Reading a nanobody interface, one mutant at a time

The starting design is a nanobody of 112 residues that sits against an N-acetyltransferase from Eubacteriales, gripping it mainly with CDR2 and CDR3.

Target sequence: MEWNVEENRLYSQEENGELIAEATFERKENGDININHVYVNPKMRGQSLADKTMKAMVDYLREEGCKATATCTYADSWFDKNKELCKDILSKYKEM

Starting design: EVQLVESGGGLVQAGGSLRLSCVASGIIDSLLGMAWYRQPPGNERDWVATIQRSGTYYADSVKGRFTVSRDNAKNTLYLQMNSLEPEDTATYYCWDVLNDIWGQGTLVTVSS

Predicted complex (target, then binder):
């Protein structure tokens, strides 16, 4: 899958422009990122697209060199399940 | 393992300038994802500035007075501090965000 990054979103779309998957986020004052939503096209269930979206976000966070939090419940749960793999990009201290 | 060593701290009068250096050694990718923090006497560490691929960010209290820069050839991150105020008195630390490695700090004392 090819991933595109904009100021507040990371997304992938079909050749015809149909949205496949997306994570939206906001950047904090210190440059860290809060993930606030994950979308997967309902027509494309069963392809682990939410998991792929989070892995793409992890790659992006590592390229930026920043920490992440998640107010999105899916992303928060995903980080809990993957915290050893994401140790470098997850906040060492709890923040809002 | 990355090691970070800050230098350039000292005693300076209010209104003066200092340039801090943070020399990184070991395996280093780019000097991006680095931050400056400071710890005033008797207080917690406060964020000062961060340099990322997307840009450089500053705390409101230092915006316009402090500037972060890097020299990749020397593996050195700089903090240029101008128009210093007594409230800037602190031990200054650099931090490698992803590796969670801190320097030992350099003391800056700003006298009135």
């Amino acid at each position: 899958m090819e991933w595109n990054v904009e100021e507040n979103r990371l997304y992938s779309q079909e050749e015809n422009g149909e949205l496949i998957a997306e994570a939206t986020f906001e950047r904090k004052e210190n440059g860290d990122i809060n993930i606030n939503h994950v979308y997967v096209n309902p027509k494309m269930r069963g392809q682990s697209l939410a998991d792929k979206t989070m892995k793409a976000m992890v790659d992006y966070l590592r390229e930026e060199g920043c920490k992440a939090t998640a107010t999105c419940t899916y992303a928060d749960s995903w980080f809990d399940k993957n915290k050893e793999l994401c140790k470098d990009i997850l906040s060492k201290y709890k923040e809002m | 393992e990355v090691q970070l060593v800050e230098s350039g701290g000292g005693l300076v009068q209010a209104g003066g300038s200092l340039r801090l250096s943070c020399v990184a050694s070991g395996i280093i990718d780019s000097l991006l994802g680095m931050a400056w923090y400071r710890q005033p006497p008797g207080n917690e560490r406060d964020w000062v500035a961060t340099i990322q691929r997307s840009g450089t960010y500053y705390a409101d209290s230092v915006k316009g007075r402090f500037t972060v820069s890097r020299d990749n050839a020397k593996n050195t991150l700089y903090l240029q501090m101008n128009s210093l105020e007594p409230e800037d008195t602190a031990t200054y630390y650099c931090w490698d965000v992803l590796n969670d490695i801190w320097g030992q700090g350099t003391l800056v004392t700003v006298s009135s």

Residues are numbered sequentially along each chain, not by an antibody scheme. Every structure and outcome here comes from computer prediction, and none from an experiment.

The binder's CDR2 spans two parts of the target. Its Thr50, Gln52 and Tyr57 meet the strand-and-loop stretch from target Arg27 to Gly31, while its Arg53 and Ser54 reach the acidic helix residues Glu63 and Glu64. In CDR3, Trp95 and Val97 lie against target Lys67, and Leu98 rests on target Arg62, Gly65 and Ile89. From the framework, Trp47 covers target Glu29 and Asn30, and Asp60 sits near the like charge of Glu29.

Mutations are always in the binder, and each mutant is compared with the running best, initially the starting design.

Q: Binder Tyr57 lies against target Arg27 and Gly31, and binder Leu98 against target Arg62, Gly65 and Ile89. What does Tyr57→Ser + Leu98→Gln do?

A: The mutant is far inferior by the score, with no reliable placement on the target. Both CDRs give up a greasy side chain for a polar one, so the blame cannot be divided.

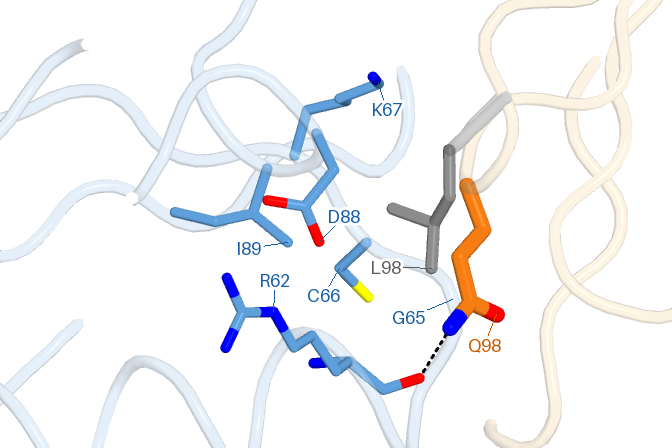
Leu98→Gln near target Arg62, Lys67 and Ile89, with the old side chain gray, the new one orange and target residues blue. Only one of the repeated predictions is pictured each time, with dashes for its possible hydrogen bonds; the discussion ignores those that don't recur across predictions.

Q: What about Tyr57→Asn alone, replacing the ring that covers target Arg27 and Gly31?

A: This is predicted to be very harmful, and the binding mode becomes uncertain. A glycine leaves its backbone exposed, and a broad ring probably covers that flat spot better than a short amide.

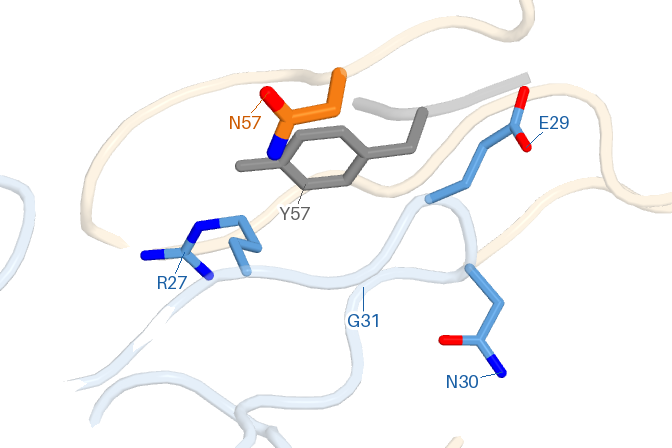
Tyr57→Asn beside target Arg27, Glu29, Asn30 and Gly31.

Q: Binder Arg53 hydrogen-bonds to the backbone of target Glu63 and leans on Glu64, while Asp100 in CDR3 forms a salt bridge with target Lys92. How does Arg53→Leu + Asp100→Pro fare?

A: It brings a large predicted loss, and no convincing complex forms. Two charges that complement the target disappear and proline constrains the loop, and any of these could be responsible.

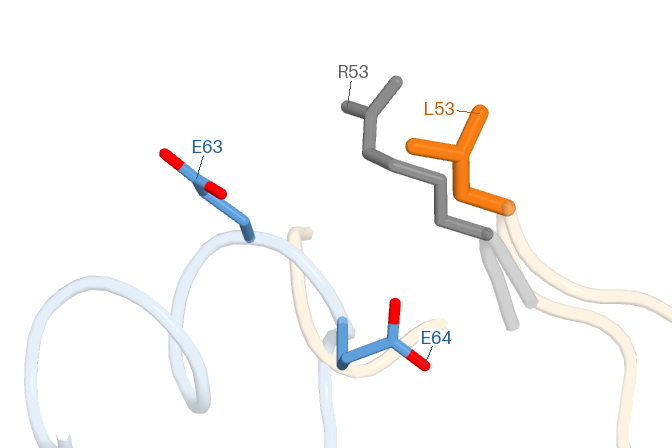
Arg53→Leu near target Glu63 and Glu64, with the mutant laid onto the earlier design's pose.

Q: Binder Val97 touches target Lys67 and hydrogen-bonds to it through its own backbone. What follows from Val97→Ala?

A: Predicted affinity is much lower, and the binder finds no dependable position. Alanine has the same backbone groups, so valine's branched side chain probably matters, either by touching the lysine or by shaping CDR3.

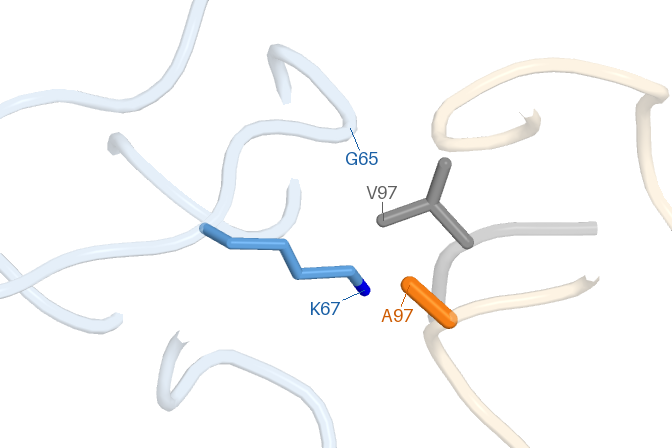
Val97→Ala beside target Gly65 and Lys67.

Q: Arg53→Tyr puts a ring where the binder's arginine meets target Glu63 and Glu64. What is the effect?

A: The mutation is predicted to be strongly deleterious, leaving the docking unresolved. Tyrosine can donate a hydrogen bond, but it lacks the positive charge that two glutamates presumably favor.

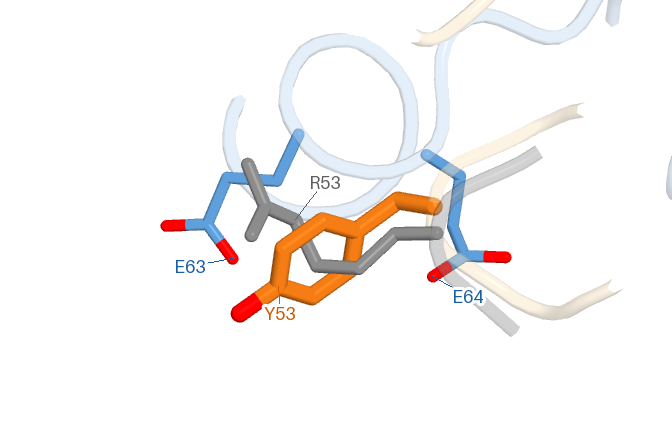
Arg53→Tyr near target Glu63 and Glu64, with the mutant laid onto the earlier design's pose.

Q: Binder Ser30, in CDR1, has no lasting contact with the target, and Val97 holds target Lys67. What comes of Ser30→Gly + Val97→Gln?

A: The pair is inferior by the score. Gln97 keeps both interactions with Lys67, and binder Arg53 gains a backbone-to-backbone hydrogen bond with target Glu64. However, binder Ser54 loses its bond to target Arg27, and Leu98 slips off target Arg62 and Gly65. The longer side chain may shift CDR3, though a looser CDR1 could also contribute.

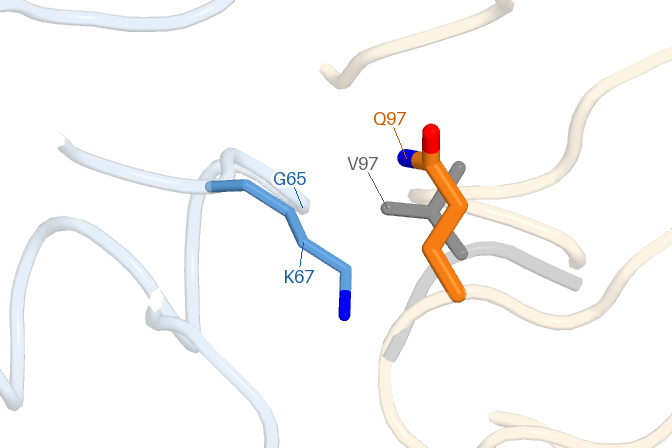
Val97→Gln beside target Gly65 and Lys67.

Q: Binder Gly33, in CDR1, only grazes target Glu64 and Gly65. What happens with Gly33→Phe?

A: A large predicted loss follows, with no trustworthy arrangement of the two proteins. The target passes close here, and there is probably no room for a ring.

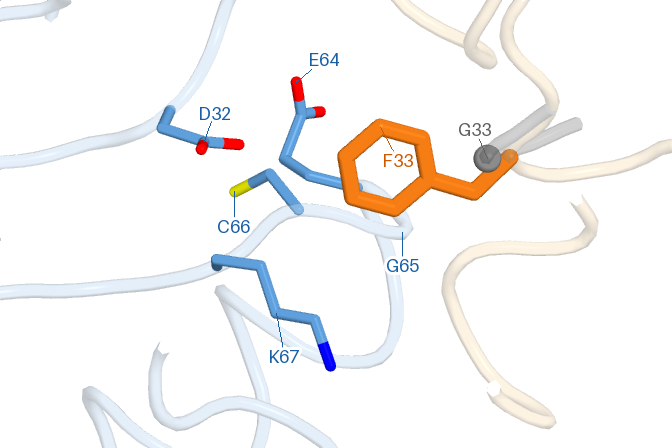
Gly33→Phe near target Glu64, Gly65 and Lys67, with the mutant laid onto the earlier design's pose.

Q: Binder Gly55, in CDR2, makes no persistent contact with the target. What happens with Gly55→Tyr?

A: The mutation is predicted to be helpful, and this mutant becomes the running best. Tyr55 lies against target Arg27 and Glu64. Binder Gln52 now touches target Glu64 and Cys66, and Arg53 gains a backbone-to-backbone bond with Glu64. In exchange, target Arg27 loses its hydrogen bonds to binder Gln52 and Ser54 and its contact with Tyr57. The new ring probably repays this by bridging the target's strand and helix.

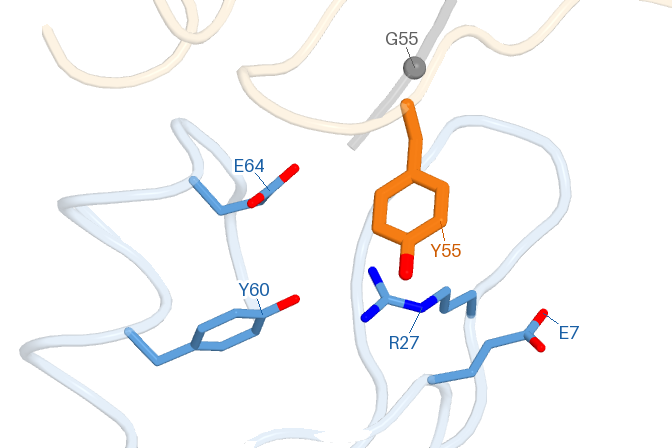
Gly55→Tyr among target Glu7, Arg27, Tyr60 and Glu64.

Q: Binder Tyr57 now covers target Glu29, Asn30 and Gly31. How does Tyr57→Pro turn out?

A: Predicted affinity is far lower, and no clear binding mode survives. Proline removes the aromatic face and may also distort the binder's backbone.

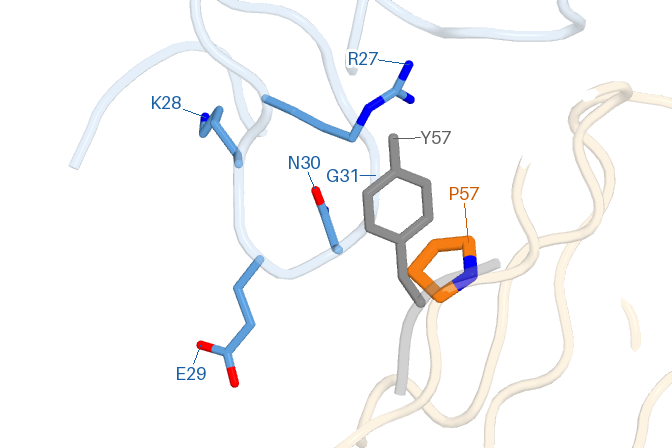
Tyr57→Pro beside the target stretch from Arg27 to Gly31.

Q: Binder Leu32, in CDR1, rests against target Glu63. What does its isomer do in Leu32→Ile?

A: The mutant is superior by the score and takes over as the running best. Ile32 contacts target Glu64 and Gly65 instead. Since size and greasiness are unchanged, branching nearer the backbone probably gives a closer fit to the end of the helix.

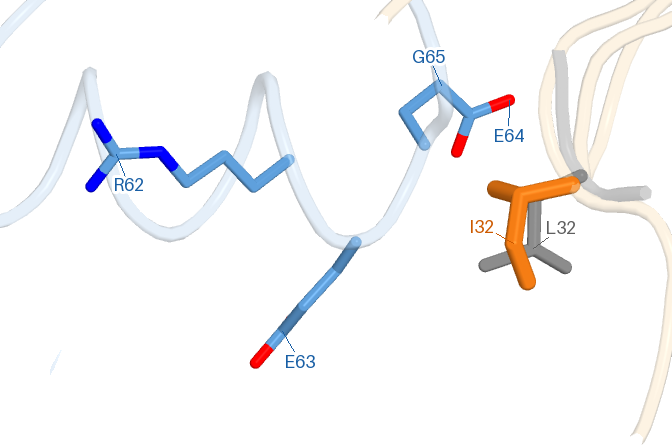
Leu32→Ile beside target Arg62, Glu63, Glu64 and Gly65.

Q: Binder Asn99, in CDR3, has no regular partner on the target. What is the result of Asn99→Arg?

A: It is predicted to be neutral and is not kept. Arg99 finds no partner either, which likely explains the indifference, although binder Ile32 loses touch with target Glu64.

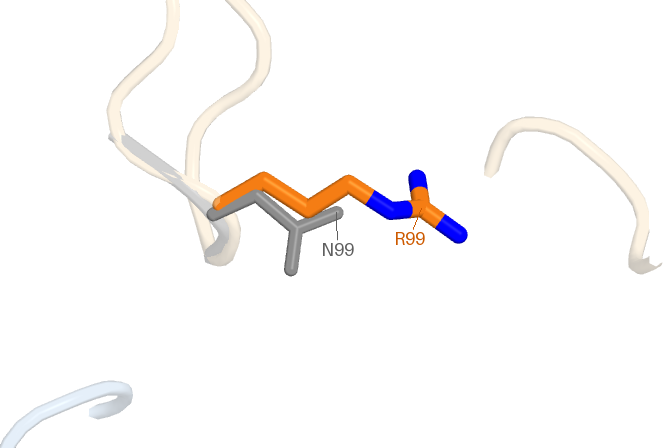
Asn99→Arg, with no target residue close enough to be drawn.

Q: Val97→Asp places a negative charge where the binder's valine touches and hydrogen-bonds to target Lys67. How does it fare?

A: The predicted loss is large, and the complex is no longer well defined. A nearby lysine does not guarantee a salt bridge. Valine probably suits the hydrocarbon stem of Lys67, and target Asp88 may also repel an acid.

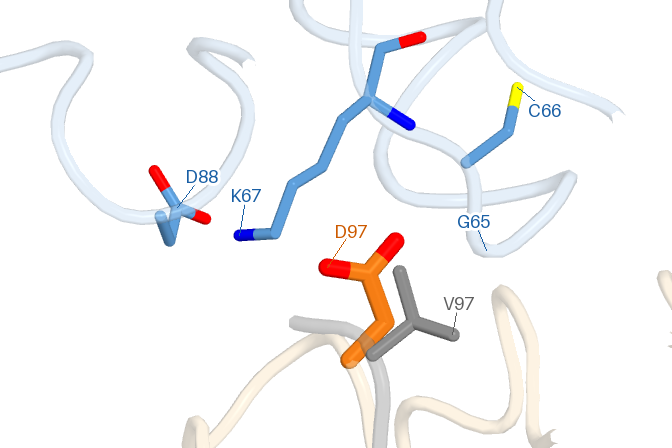
Val97→Asp near target Lys67 and Asp88, with the mutant laid onto the earlier design's pose.

Q: Binder Gln52 bonds to the backbone of target Gly31 and touches Glu64 and Cys66, while Leu98 sits on target Arg62, Gly65 and Ile89. What does Gln52→Phe + Leu98→Ser give?

A: It is far inferior by the score and has no settled position. Phenylalanine cannot make glutamine's side-chain hydrogen bond, and serine offers little nonpolar surface. Either could account for the result.

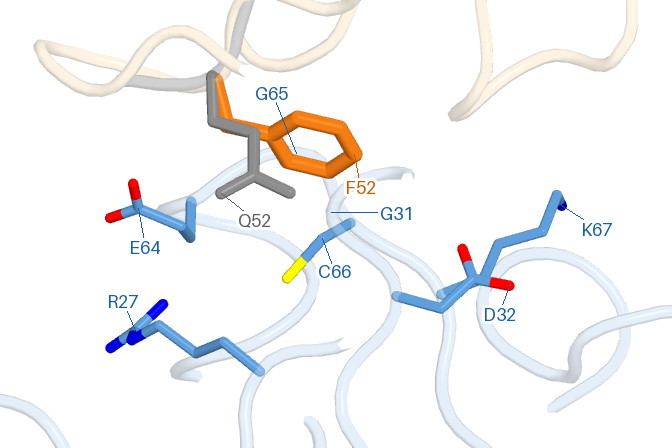
Gln52→Phe near target Gly31, Glu64 and Cys66, with the mutant laid onto the earlier design's pose.

Q: With binder Tyr55 in place, what does Tyr57→Ser alone do, removing the ring from target Glu29, Asn30 and Gly31?

A: Predicted affinity is lower. Ser57 hydrogen-bonds to the backbone of Glu29, and binder Gln52 regains target Arg27. But binder Tyr55 moves from target Glu64 to Gly31, and Arg53 loses a backbone bond to Glu64. The ring at 57 seems both to cover the loop and to keep CDR2 aligned.

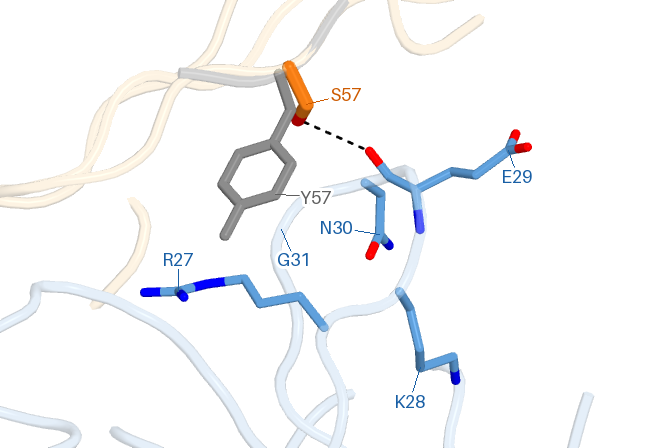
Tyr57→Ser beside the target stretch from Arg27 to Gly31.

Q: Binder Arg53 now bonds to the backbone of target Glu63 and holds Glu64 through close contact, backbone hydrogen bonds and a salt bridge. What about Arg53→Asn?

A: This is predicted to be severely harmful, with no credible docking. Asparagine is polar but short and uncharged, which suggests that polarity alone is not enough here.

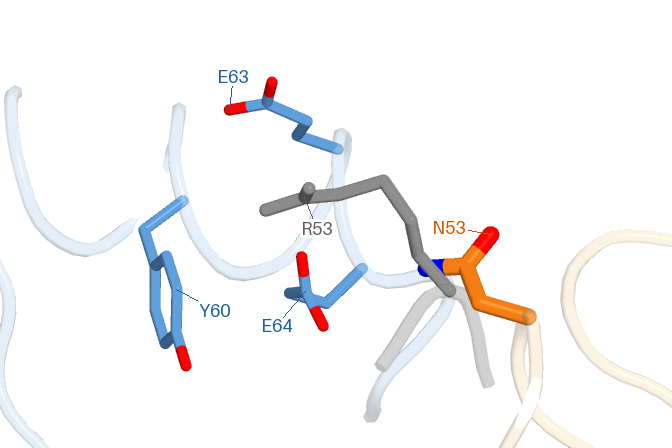
Arg53→Asn near target Tyr60, Glu63 and Glu64.

Q: Binder Ile28, in CDR1, makes no sustained contact with the target. What does Ile28→Thr change?

A: It is predicted to be harmless but no help, and the running best stands. Thr28 also stays clear of the target, so its chemistry probably matters little to the interface.

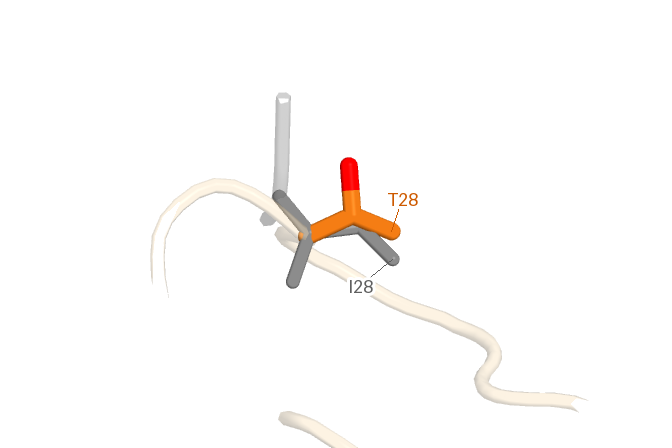
Ile28→Thr, with no target residue near enough to be drawn.

Q: Binder Ser54 hydrogen-bonds to target Glu64 through both backbone and side chain. How does Ser54→His compare?

A: Predicted affinity is about the same, so serine stays. His54 keeps both bonds and also leans on Glu64. Preserving the bonds apparently counts for more than the size of the side chain.

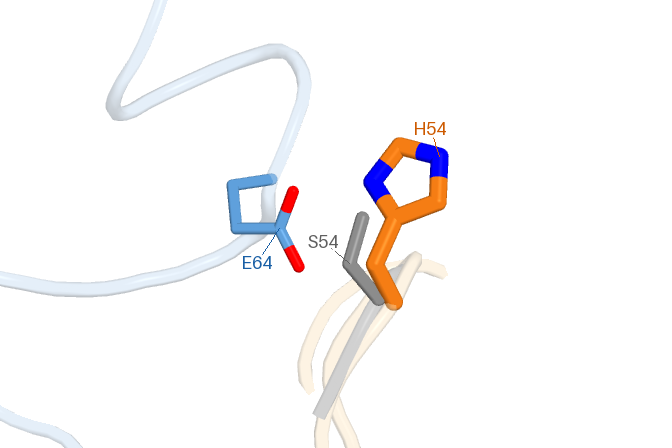
Ser54→His beside target Glu64.

Q: Binder Arg53 bonds to the backbone of target Glu63 and is salt-bridged to Glu64, while Asn99 has no steady partner. What does Arg53→Lys + Asn99→Arg do?

A: The pair yields a predicted gain and becomes the running best. Lys53 lies against both glutamates, keeps the backbone bonds to Glu64 and forms its salt bridge with Glu63 instead. Arg99 still has no partner and was neutral alone, so lysine is the likely source of the gain. It keeps the charge that leucine, tyrosine and asparagine lack, and may reach Glu63 more comfortably than arginine.

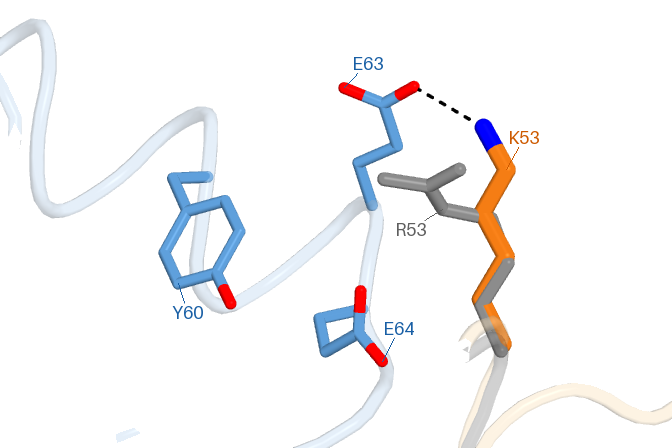
Arg53→Lys near target Tyr60, Glu63 and Glu64.

Q: What does Gly33→Thr do, adding a small branched side chain where the binder just brushes target Glu64 and Gly65?

A: It is predicted to be highly deleterious, and the binder's placement becomes doubtful. As with phenylalanine, crowding is a plausible cause, though the binder may also need glycine's backbone freedom.

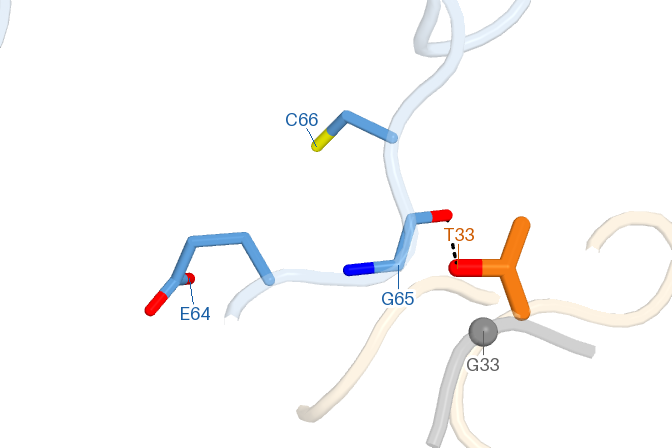
Gly33→Thr beside target Glu64, Gly65 and Cys66.

The best design overall carries Leu32→Ile + Arg53→Lys + Gly55→Tyr + Asn99→Arg. It is far superior to the start by the score, and its interface is predicted with confidence.

Final design: EVQLVESGGGLVQAGGSLRLSCVASGIIDSLIGMAWYRQPPGNERDWVATIQKSYTYYADSVKGRFTVSRDNAKNTLYLQMNSLEPEDTATYYCWDVLRDIWGQGTLVTVSS

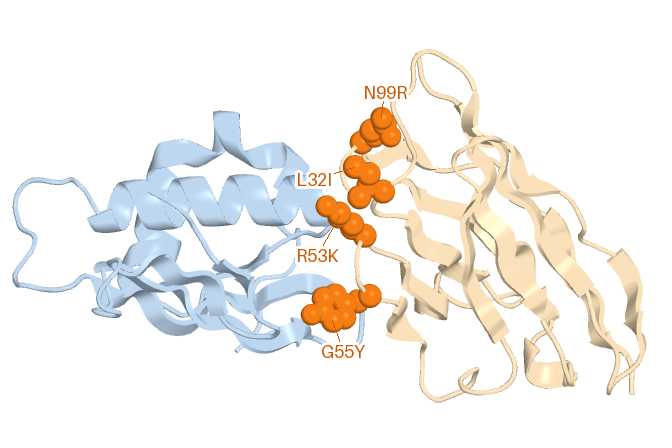
The whole final complex, with the target pale blue, the binder pale orange and the side chains that differ from the start as orange spheres.

The predictions favor a binder that wraps the end of the target's helix around Glu63 and Glu64. That means a long, positive side chain at binder position 53, preferably lysine, a hydrogen-bonding serine or histidine at 54, and isoleucine at 32. Tyrosine at 55 links the helix to target Arg27, while tyrosine at 57 covers target Asn30 and Gly31. In CDR3, valine is favored at 97 against target Lys67. Binder Gln52 and Leu98 also look worth keeping, though each was changed only in a pair. Trp47, Thr50 and Trp95 make contacts but are untested.

The predictions argue against uncharged residues at binder position 53, losing the ring at 57, a smaller or polar residue at 97, and adding bulk to Gly33. Positions 28 and 99, which stay off the target, tolerate the changes tried but show no predicted benefit on their own.